# Antibody Fv variants against a bacterial four-helix bundle protein

The target is a bacterial four-helix bundle protein, possibly one domain of a longer chain.

Target sequence: MPDVVTYRDLDAWSQSMDLVEQCYKVTRSFPADERFGLTSQLRRAACSIPSNVAEGHCRRSTAVYANHVSIALGSHGELETSLDIACRLGMLSKAEKLALDLATASVGRLLSGLHRSLENKIARSIPPRR

Starting Fv: VH: QVQLVQSGAEVKKPGSSVKVSCKASGGSLGFNTFSWVRQAPGQGLEYLGWIVLDTGTAKYNEKFKGRVTITADKSTSTAYMELSSLRSEDTAVYYCARDLREPGDPYPLAYWGQGTMVTVSS VL: DVVMTQSPLSLPVTLGQPASISCRSSQSLLGSNGNNYLYWFQQRPGQSPRRLIYKASNRASGVPDRFSGSGSGTDFTLKISRVEAEDVGVYYCMQDLDELTTFGQGTKLEIK

Predicted structure:
Amino acid sequence: MPDVVTYRDLDAWSQSMDLVEQCYKVTRSFPADERFGLTSQLRRAACSIPSNVAEGHCRRSTAVYANHVSIALGSHGELETSLDIACRLGMLSKAEKLALDLATASVGRLLSGLHRSLENKIARSIPPRR
Amino acid sequence: QVQLVQSGAEVKKPGSSVKVSCKASGGSLGFNTFSWVRQAPGQGLEYLGWIVLDTGTAKYNEKFKGRVTITADKSTSTAYMELSSLRSEDTAVYYCARDLREPGDPYPLAYWGQGTMVTVSS
Amino acid sequence: DVVMTQSPLSLPVTLGQPASISCRSSQSLLGSNGNNYLYWFQQRPGQSPRRLIYKASNRASGVPDRFSGSGSGTDFTLKISRVEAEDVGVYYCMQDLDELTTFGQGTKLEIK
């Protein structure tokens, strides 16, 4: 079998998977009346990140891949906002918030770098003369 | 059932360092914050700092800046506290504590280890 | 740098009678969310501390209902409705408004 780069080899995917696990762990202690509110919203935003990285990677079009990473970046912003809301409502301790902010920022940098790399690749697709 | 088991008592000379471990057993999938608190003989409780096990993020009481290091090993569910440049006034029982992670209670210091006596004498 | 001040520091109580411990903070512990970040701990002789109350008034799991917490802002009270022999020990308040906690100096409860 040839060596194939899978989305599982991407730091953006693996770190966002870790972040999903962390979000599920922390939301287990959220109040029960948030089950269909902030708990659901936070988990959905978190899961969307690695899902879009994986789907974009599998689609093989660089432009489609970049679009999926853009969607993941949007979900990343939604996640950050949900974490801020949880902290302001007293559903996260300040230590937990700081830890999740650092993890979320790391994922954000990886997504931004990946998106920039894909956009550069698209820009370079113009064939040279001759 | 979650238990916190700390390493055994230590006798140290001034100027040396000590590293105390705190292992969580019966572990859960929780996003856990471990805190370190000490109590000198006959004295009250003094907070040292915390670490989030899953991320390694840590913060320290400014009084101990440069002397305390808190680390964690997620794979063994173990937190560590190292105190350097030991002085006689560092003689104390050192406790670890963690969150319980029940609905509505994400707050730290819910569950405490048995304590580790550290004696600093020449 | 939040200073926590307890009174009294020593509290002799007759078995079966109520006990009350006061805790005052140098700044408000009331968050913008309406929660007070104030906690109470019990340390029985020779034992590790045990959390009794979180967020000023919520009993931790397994804590008897004779323990109750109240107060807001800078003034907080721990009450024991009927003191039992097992309640002997030192009680500490603690603030967790900032990222780092501070403890009160402790109140020693004794049976007289």

The site spans two helical stretches, Q22 to S29 and K94 to L102, and their neighboring residues. It mixes nonpolar side chains with the charges of K25 and E96. Antibody residues are marked VH or VL, and unmarked residues belong to the target. Numbering is sequential along each chain and follows no antibody scheme.

All structures and binding effects here are computed, not measured. Each mutant is built from and compared with the running best, initially the starting Fv.

## 1. VH V52→S + VH D54→R + VH Y107→E

VH V52 rests on A99, VH D54 forms a salt bridge with K25, and VH Y107 has no steady target contact. The changes are predicted to disfavor complex formation. No reliable pose emerges, but arginine plausibly repels K25, while serine gives up nonpolar contact.

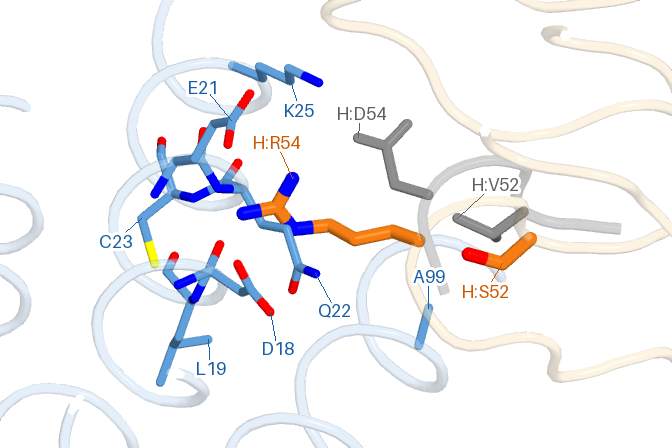
VH D54→R and VH V52→S overlaid on the earlier pose near Q22, K25 and A99, with old side chains gray, new ones orange and target residues blue. These views use one predicted model apiece and draw its polar contacts as dashes; the discussion ignores those that don't recur across predictions.

## 2. VH F31→I + VH R101→K + VH E102→R

VH F31 lies against Q22, V26, E96 and L100. VH R101 pairs with E96 and hydrogen-bonds to S29 and the V26 backbone, while VH E102 grazes S29. In the model, this set seems to diminish affinity. The binding geometry is uncertain. Isoleucine may cover less surface than the ring, and lysine keeps arginine's charge without its spread of hydrogen-bond donors.

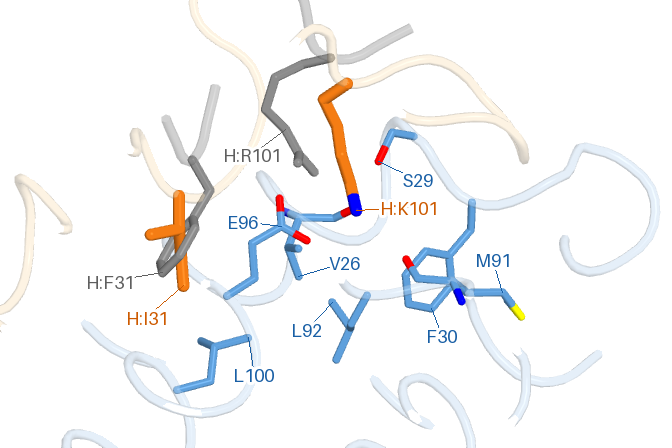
VH R101→K and VH F31→I on the earlier pose, beside V26, S29, E96 and L100.

## 3. VH D54→Y + VH G104→T + VH P106→L

VH D54 pairs with K25, VH G104 shares a backbone hydrogen bond with S29, and VH P106 makes no lasting contact. Engineered into the running best, these changes loosen predicted binding. The mutant cannot be placed confidently. Tyrosine cannot form the salt bridge, and threonine may distort the CDR-H3 backbone.

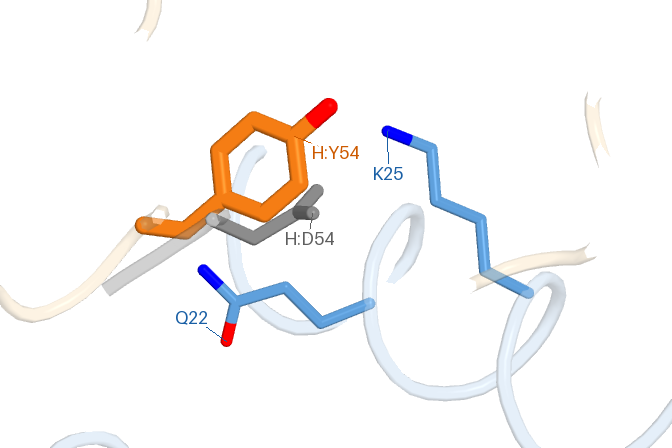
VH D54→Y on the earlier pose, with Q22 and K25.

## 4. VH F31→R + VL N35→I + VL E99→M

VH F31 spans both helices, VL N35 has no regular target partner, and VL E99 brushes K94 and L98. There is reason to expect weaker binding from this mutant. With no dependable pose, one possible reason is that arginine fits poorly against nonpolar V26 and L100.

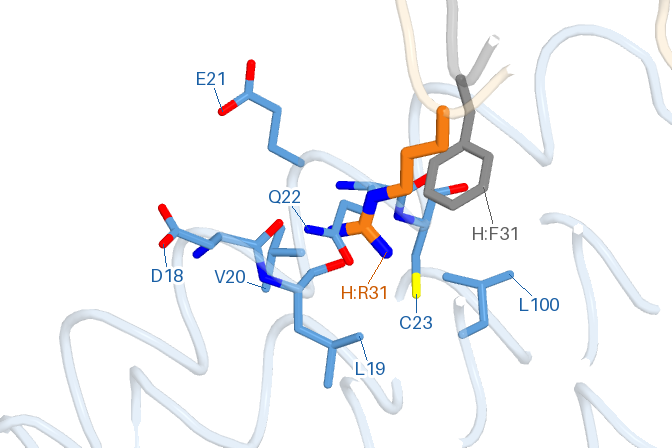
VH F31→R superimposed on the earlier pose, near L19, Q22 and L100.

## 5. VH L29→Q + VH T57→F

VH L29 lightly touches K25 and R28, and VH T57 sits against A99. The computed effect on binding is a decrease. The new contacts are unresolved, so the cause could lie in either CDR-H1 or CDR-H2.

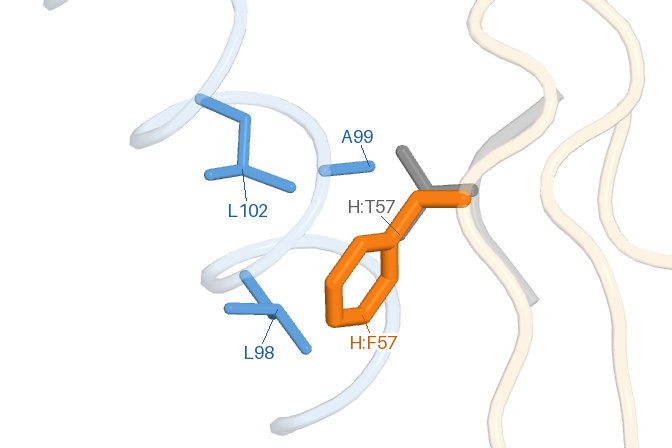
VH T57→F on the earlier pose, facing L98, A99 and L102.

## 6. VH T57→F + VL N35→L + VL E99→Y

VH T57 contacts A99, VL N35 lacks a steady contact, and VL E99 skims K94 and L98. The expectation is that binding stays about the same, and the starting Fv remains the running best.

VH F57 reaches L98 and L102, VL Y99 lies against K94 and L98, and VL L35 grazes G90. VH P106 picks up M91 and L92, and VL Y37 picks up K94, but VH T55 loses A99. Added contact thus brings no clear gain. Phenylalanine's fit here casts suspicion on VH L29→Q in mutant 5, although the VL changes could be compensating.

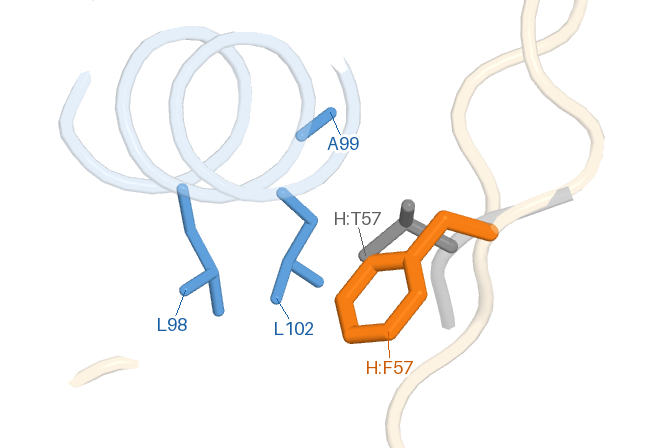
VH T57→F beside L98, A99 and L102.

## 7. VH G30→W + VH W50→I

VH G30 just reaches K25, while VH W50 covers A95 and L98. By prediction, the pair likely disfavors complex formation. No clear pose results. Tryptophan may crowd the helix around K25, and isoleucine may leave A95 and L98 partly uncovered.

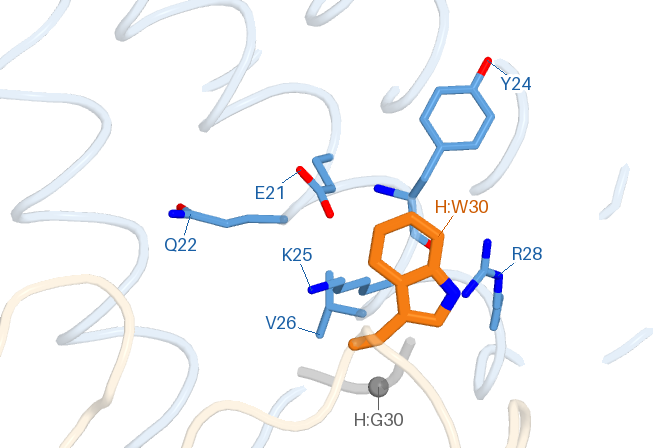
VH G30→W overlaid on the earlier pose, near Y24, K25 and R28.

## 8. VH T33→V + VH V52→Y + VH T57→W

VH T33 has marginal contact with A95 and E96, and both VH V52 and VH T57 meet A99. The combination seems to diminish modelled affinity. Its placement is uncertain, but two large rings aimed at the same alanine could hold CDR-H2 away from the helix.

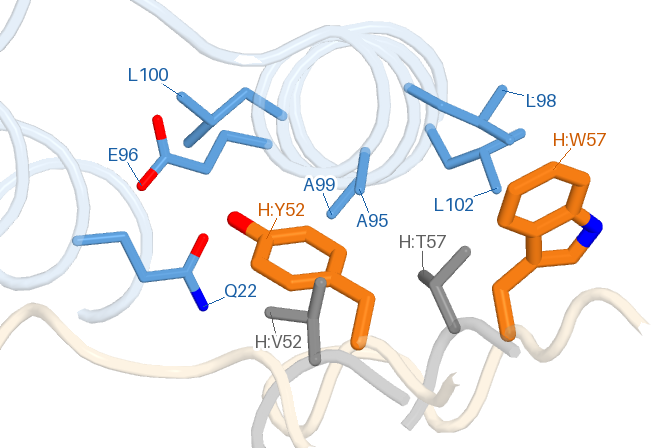
VH T57→W and VH V52→Y on the earlier pose, with A95, L98, A99 and L102.

## 9. VH D54→S + VH T57→S

VH D54 offsets the charge of K25, and VH T57 leans on A99. Introduced into the running best, the two serines are predicted to loosen binding. No trustworthy structure is available, though losing both a carboxylate and a methyl group would plausibly weaken the hold of CDR-H2.

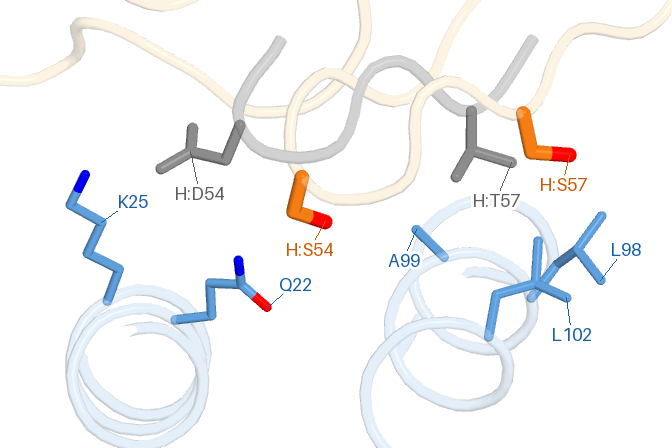
VH T57→S and VH D54→S on the earlier pose, near K25 and A99.

## 10. VH T55→V + VH P106→D + VL T101→S

VH T55 touches Q22 and A99, whereas VH P106 and VL T101 have no consistent target partners. There is reason to expect much stronger binding, and this mutant becomes the running best.

VH V55 keeps both contacts, and neither VH D106 nor VL S101 engages the target steadily. VH P103 settles against S29, while VH R101 loses its hydrogen bonds to V26 and S29. Valine has threonine's shape with a methyl in place of the hydroxyl, so it may be easier to bury beside A99. The other changes could act through loop shape, and none is tested alone.

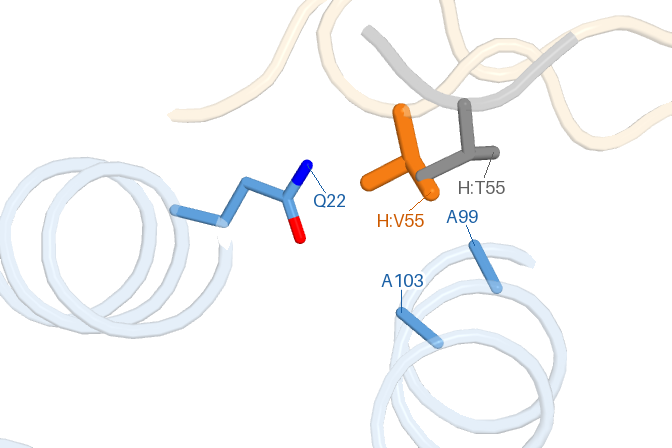
VH T55→V with Q22, A99 and A103.

## 11. VH R101→Q + VL L97→R

VH R101 now hydrogen-bonds to the M91 backbone as well as pairing with E96, and VL L97 brushes K94. These changes are predicted to strongly disfavor complex formation. No pose is convincing. Glutamine cannot balance the charge of E96, and the new arginine may repel K94.

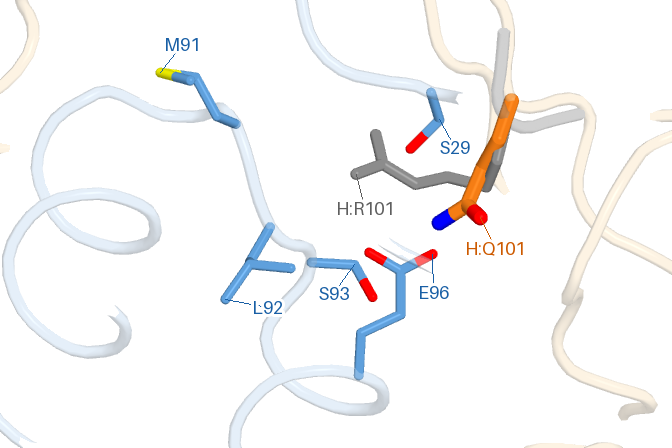
VH R101→Q superimposed on the earlier pose, near S29, M91 and E96.

## 12. VH V52→L + VH A110→E

VH V52 fits against A95 and A99, and VH A110 has no stable target contact. Computed affinity seems to fall sharply. The contacts cannot be assigned, but leucine may be too long for this close approach, or glutamate may unsettle the base of CDR-H3.

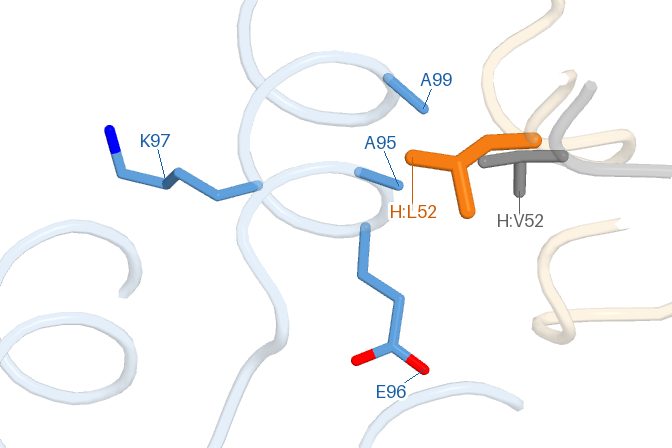
VH V52→L on the earlier pose, facing A95, E96 and A99.

## 13. VH D106→Y + VL Y37→N

VH D106 has no regular partner on the target, and VL Y37 only grazes G90. Built into the running best, the pair tightens predicted binding, and both changes are carried forward.

VH Y106 rests on S93, while VL N37 makes no steady contact. S29 gains a backbone hydrogen bond with VH G104 and trades VH P103 for contact with VH L29 and VH R101. VH R101 loses its packing against E96 but keeps the salt bridge. The smaller VL residue may make room for the new ring, so the changes could work together.

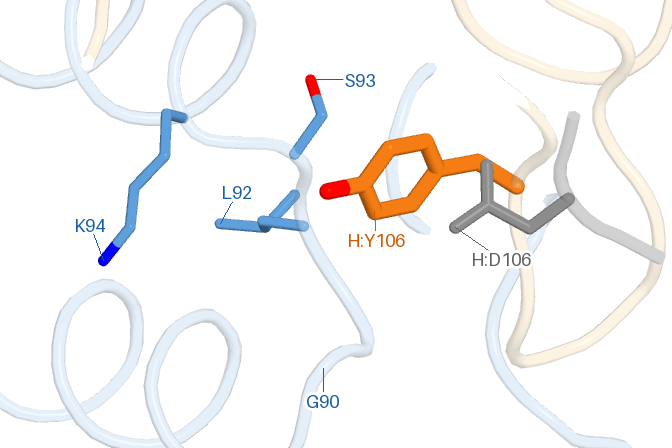
VH D106→Y beside G90, L92, S93 and K94.

## 14. VH T57→P + VH Y106→F + VL L97→V

VH T57 meets A99, VH Y106 lies on S93, and VL L97 skims K94. The prediction is that this set greatly weakens binding.

VH P57 contacts L102 instead, while VH F106 and VL V97 keep their predecessors' partners. VH K59 reaches L98, and K94 gains a salt bridge with VL D96 and a backbone hydrogen bond with VL D98. However, packing is lost between VH L29 and R28 and between VH D54 and K25. Proline may strain CDR-H2, or the tyrosine hydroxyl may matter, but the contacts do not explain so large a drop.

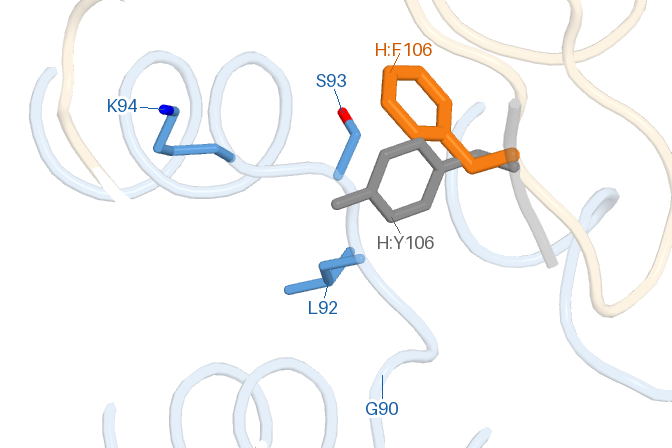
VH Y106→F with L92, S93 and K94.

## 15. VH G30→T + VH F31→M

VH G30 lightly touches K25, R28 and S29, and VH F31 nestles among Q22, K25, V26, E96 and L100. The modelled change in binding is a large decrease.

VH T30 meets R28, but VH M31 loses K25 and L100, and VH L29 leaves S29. VH R101 regains a hydrogen bond to S29 and packing against E96. Flexible methionine probably bridges the helices less well than the ring, though replacing glycine may also shift the loop.

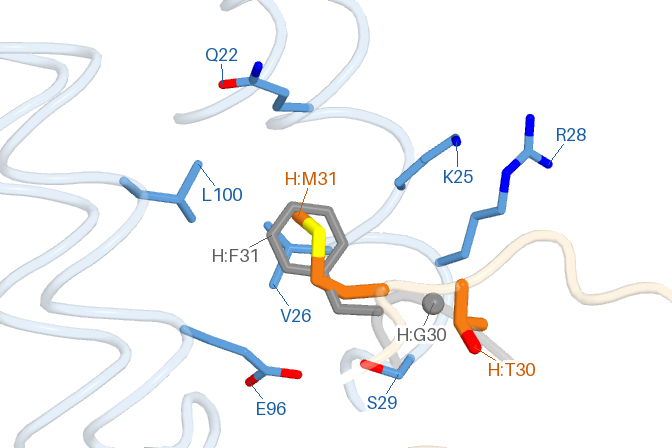
VH F31→M and VH G30→T among Q22, K25, V26, R28, E96 and L100.

## 16. VH V52→A + VH P103→M + VL E99→K

VH V52 sits on A95 and A99. VH P103 has glancing contact with S29, F30 and P31, as VL E99 does with K94 and L98. The trio is expected to heavily disfavor complex formation. The pose is undetermined. Alanine may leave a gap, methionine may relax CDR-H3, and lysine may repel K94.

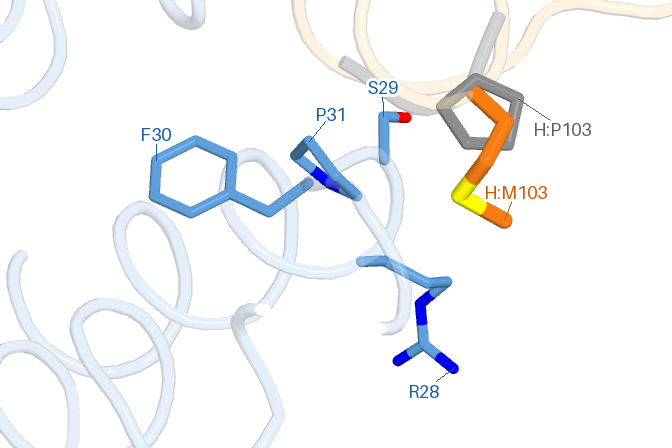
VH P103→M overlaid on the earlier pose, near S29, F30 and P31.

## 17. VH G104→K + VH Y106→H

VH G104 bonds backbone to backbone with S29, and VH Y106 covers S93. In the model, the pair seems to diminish affinity greatly.

VH K104 touches P31 but lacks the backbone bond, while VH H106 stays on S93. VH L29 loses R28 and S29. VH R101 exchanges packing on S29 for a hydrogen bond and presses against E96. Glycine may permit a backbone shape that lysine resists, although histidine could contribute too.

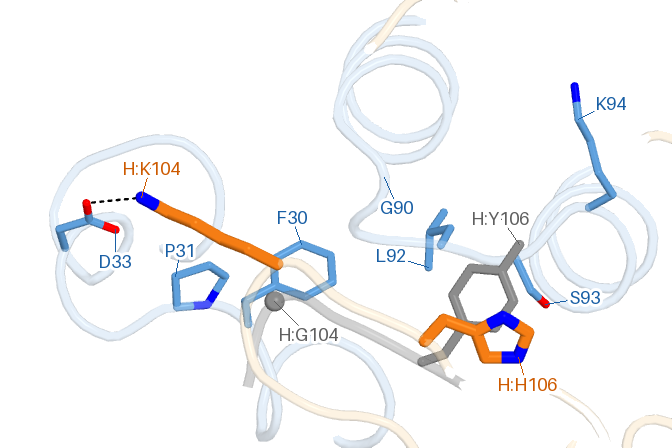
VH G104→K and VH Y106→H with P31, D33 and S93.

## The resulting design

Mutant 13 is the overall best, with predicted binding far stronger than the start. It carries VH T55→V + VH P106→Y + VL Y37→N + VL T101→S, and its interface is modelled with confidence.

Final Fv: VH: QVQLVQSGAEVKKPGSSVKVSCKASGGSLGFNTFSWVRQAPGQGLEYLGWIVLDVGTAKYNEKFKGRVTITADKSTSTAYMELSSLRSEDTAVYYCARDLREPGDYYPLAYWGQGTMVTVSS VL: DVVMTQSPLSLPVTLGQPASISCRSSQSLLGSNGNNNLYWFQQRPGQSPRRLIYKASNRASGVPDRFSGSGSGTDFTLKISRVEAEDVGVYYCMQDLDELSTFGQGTKLEIK

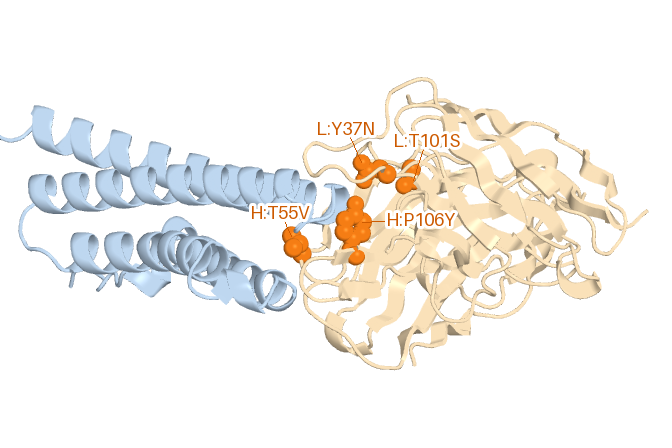
The whole final complex, with the target pale blue, the Fv pale orange and side chains that differ from the start as orange spheres.

## What the target wants from a binder

Every mutant combines changes, so preferences at single positions are inferences. The predictions favor an aromatic ring at VH F31 bridging the helices, a broad side chain at VH W50 over A95 and L98, and compact branched residues at VH V52, VH V55 and VH T57 around A99. The last of these accepts phenylalanine in one combination.

They also favor complementary charges, with VH D54 opposite K25 and VH R101 opposite E96. At the rim, VH L29 covers R28 and S29, VH G104 bonds to the S29 backbone, and VH Y106, introduced together with VL N37, rests on S93. VL S32 hydrogen-bonds to the R88 backbone, and VL N33 touches L89.

Designs fare worse in the predictions when they remove either salt bridge, replace VH F31 or VH W50, alter VH V52, substitute VH G30 or VH G104, or bring positive charge toward K25 or K94.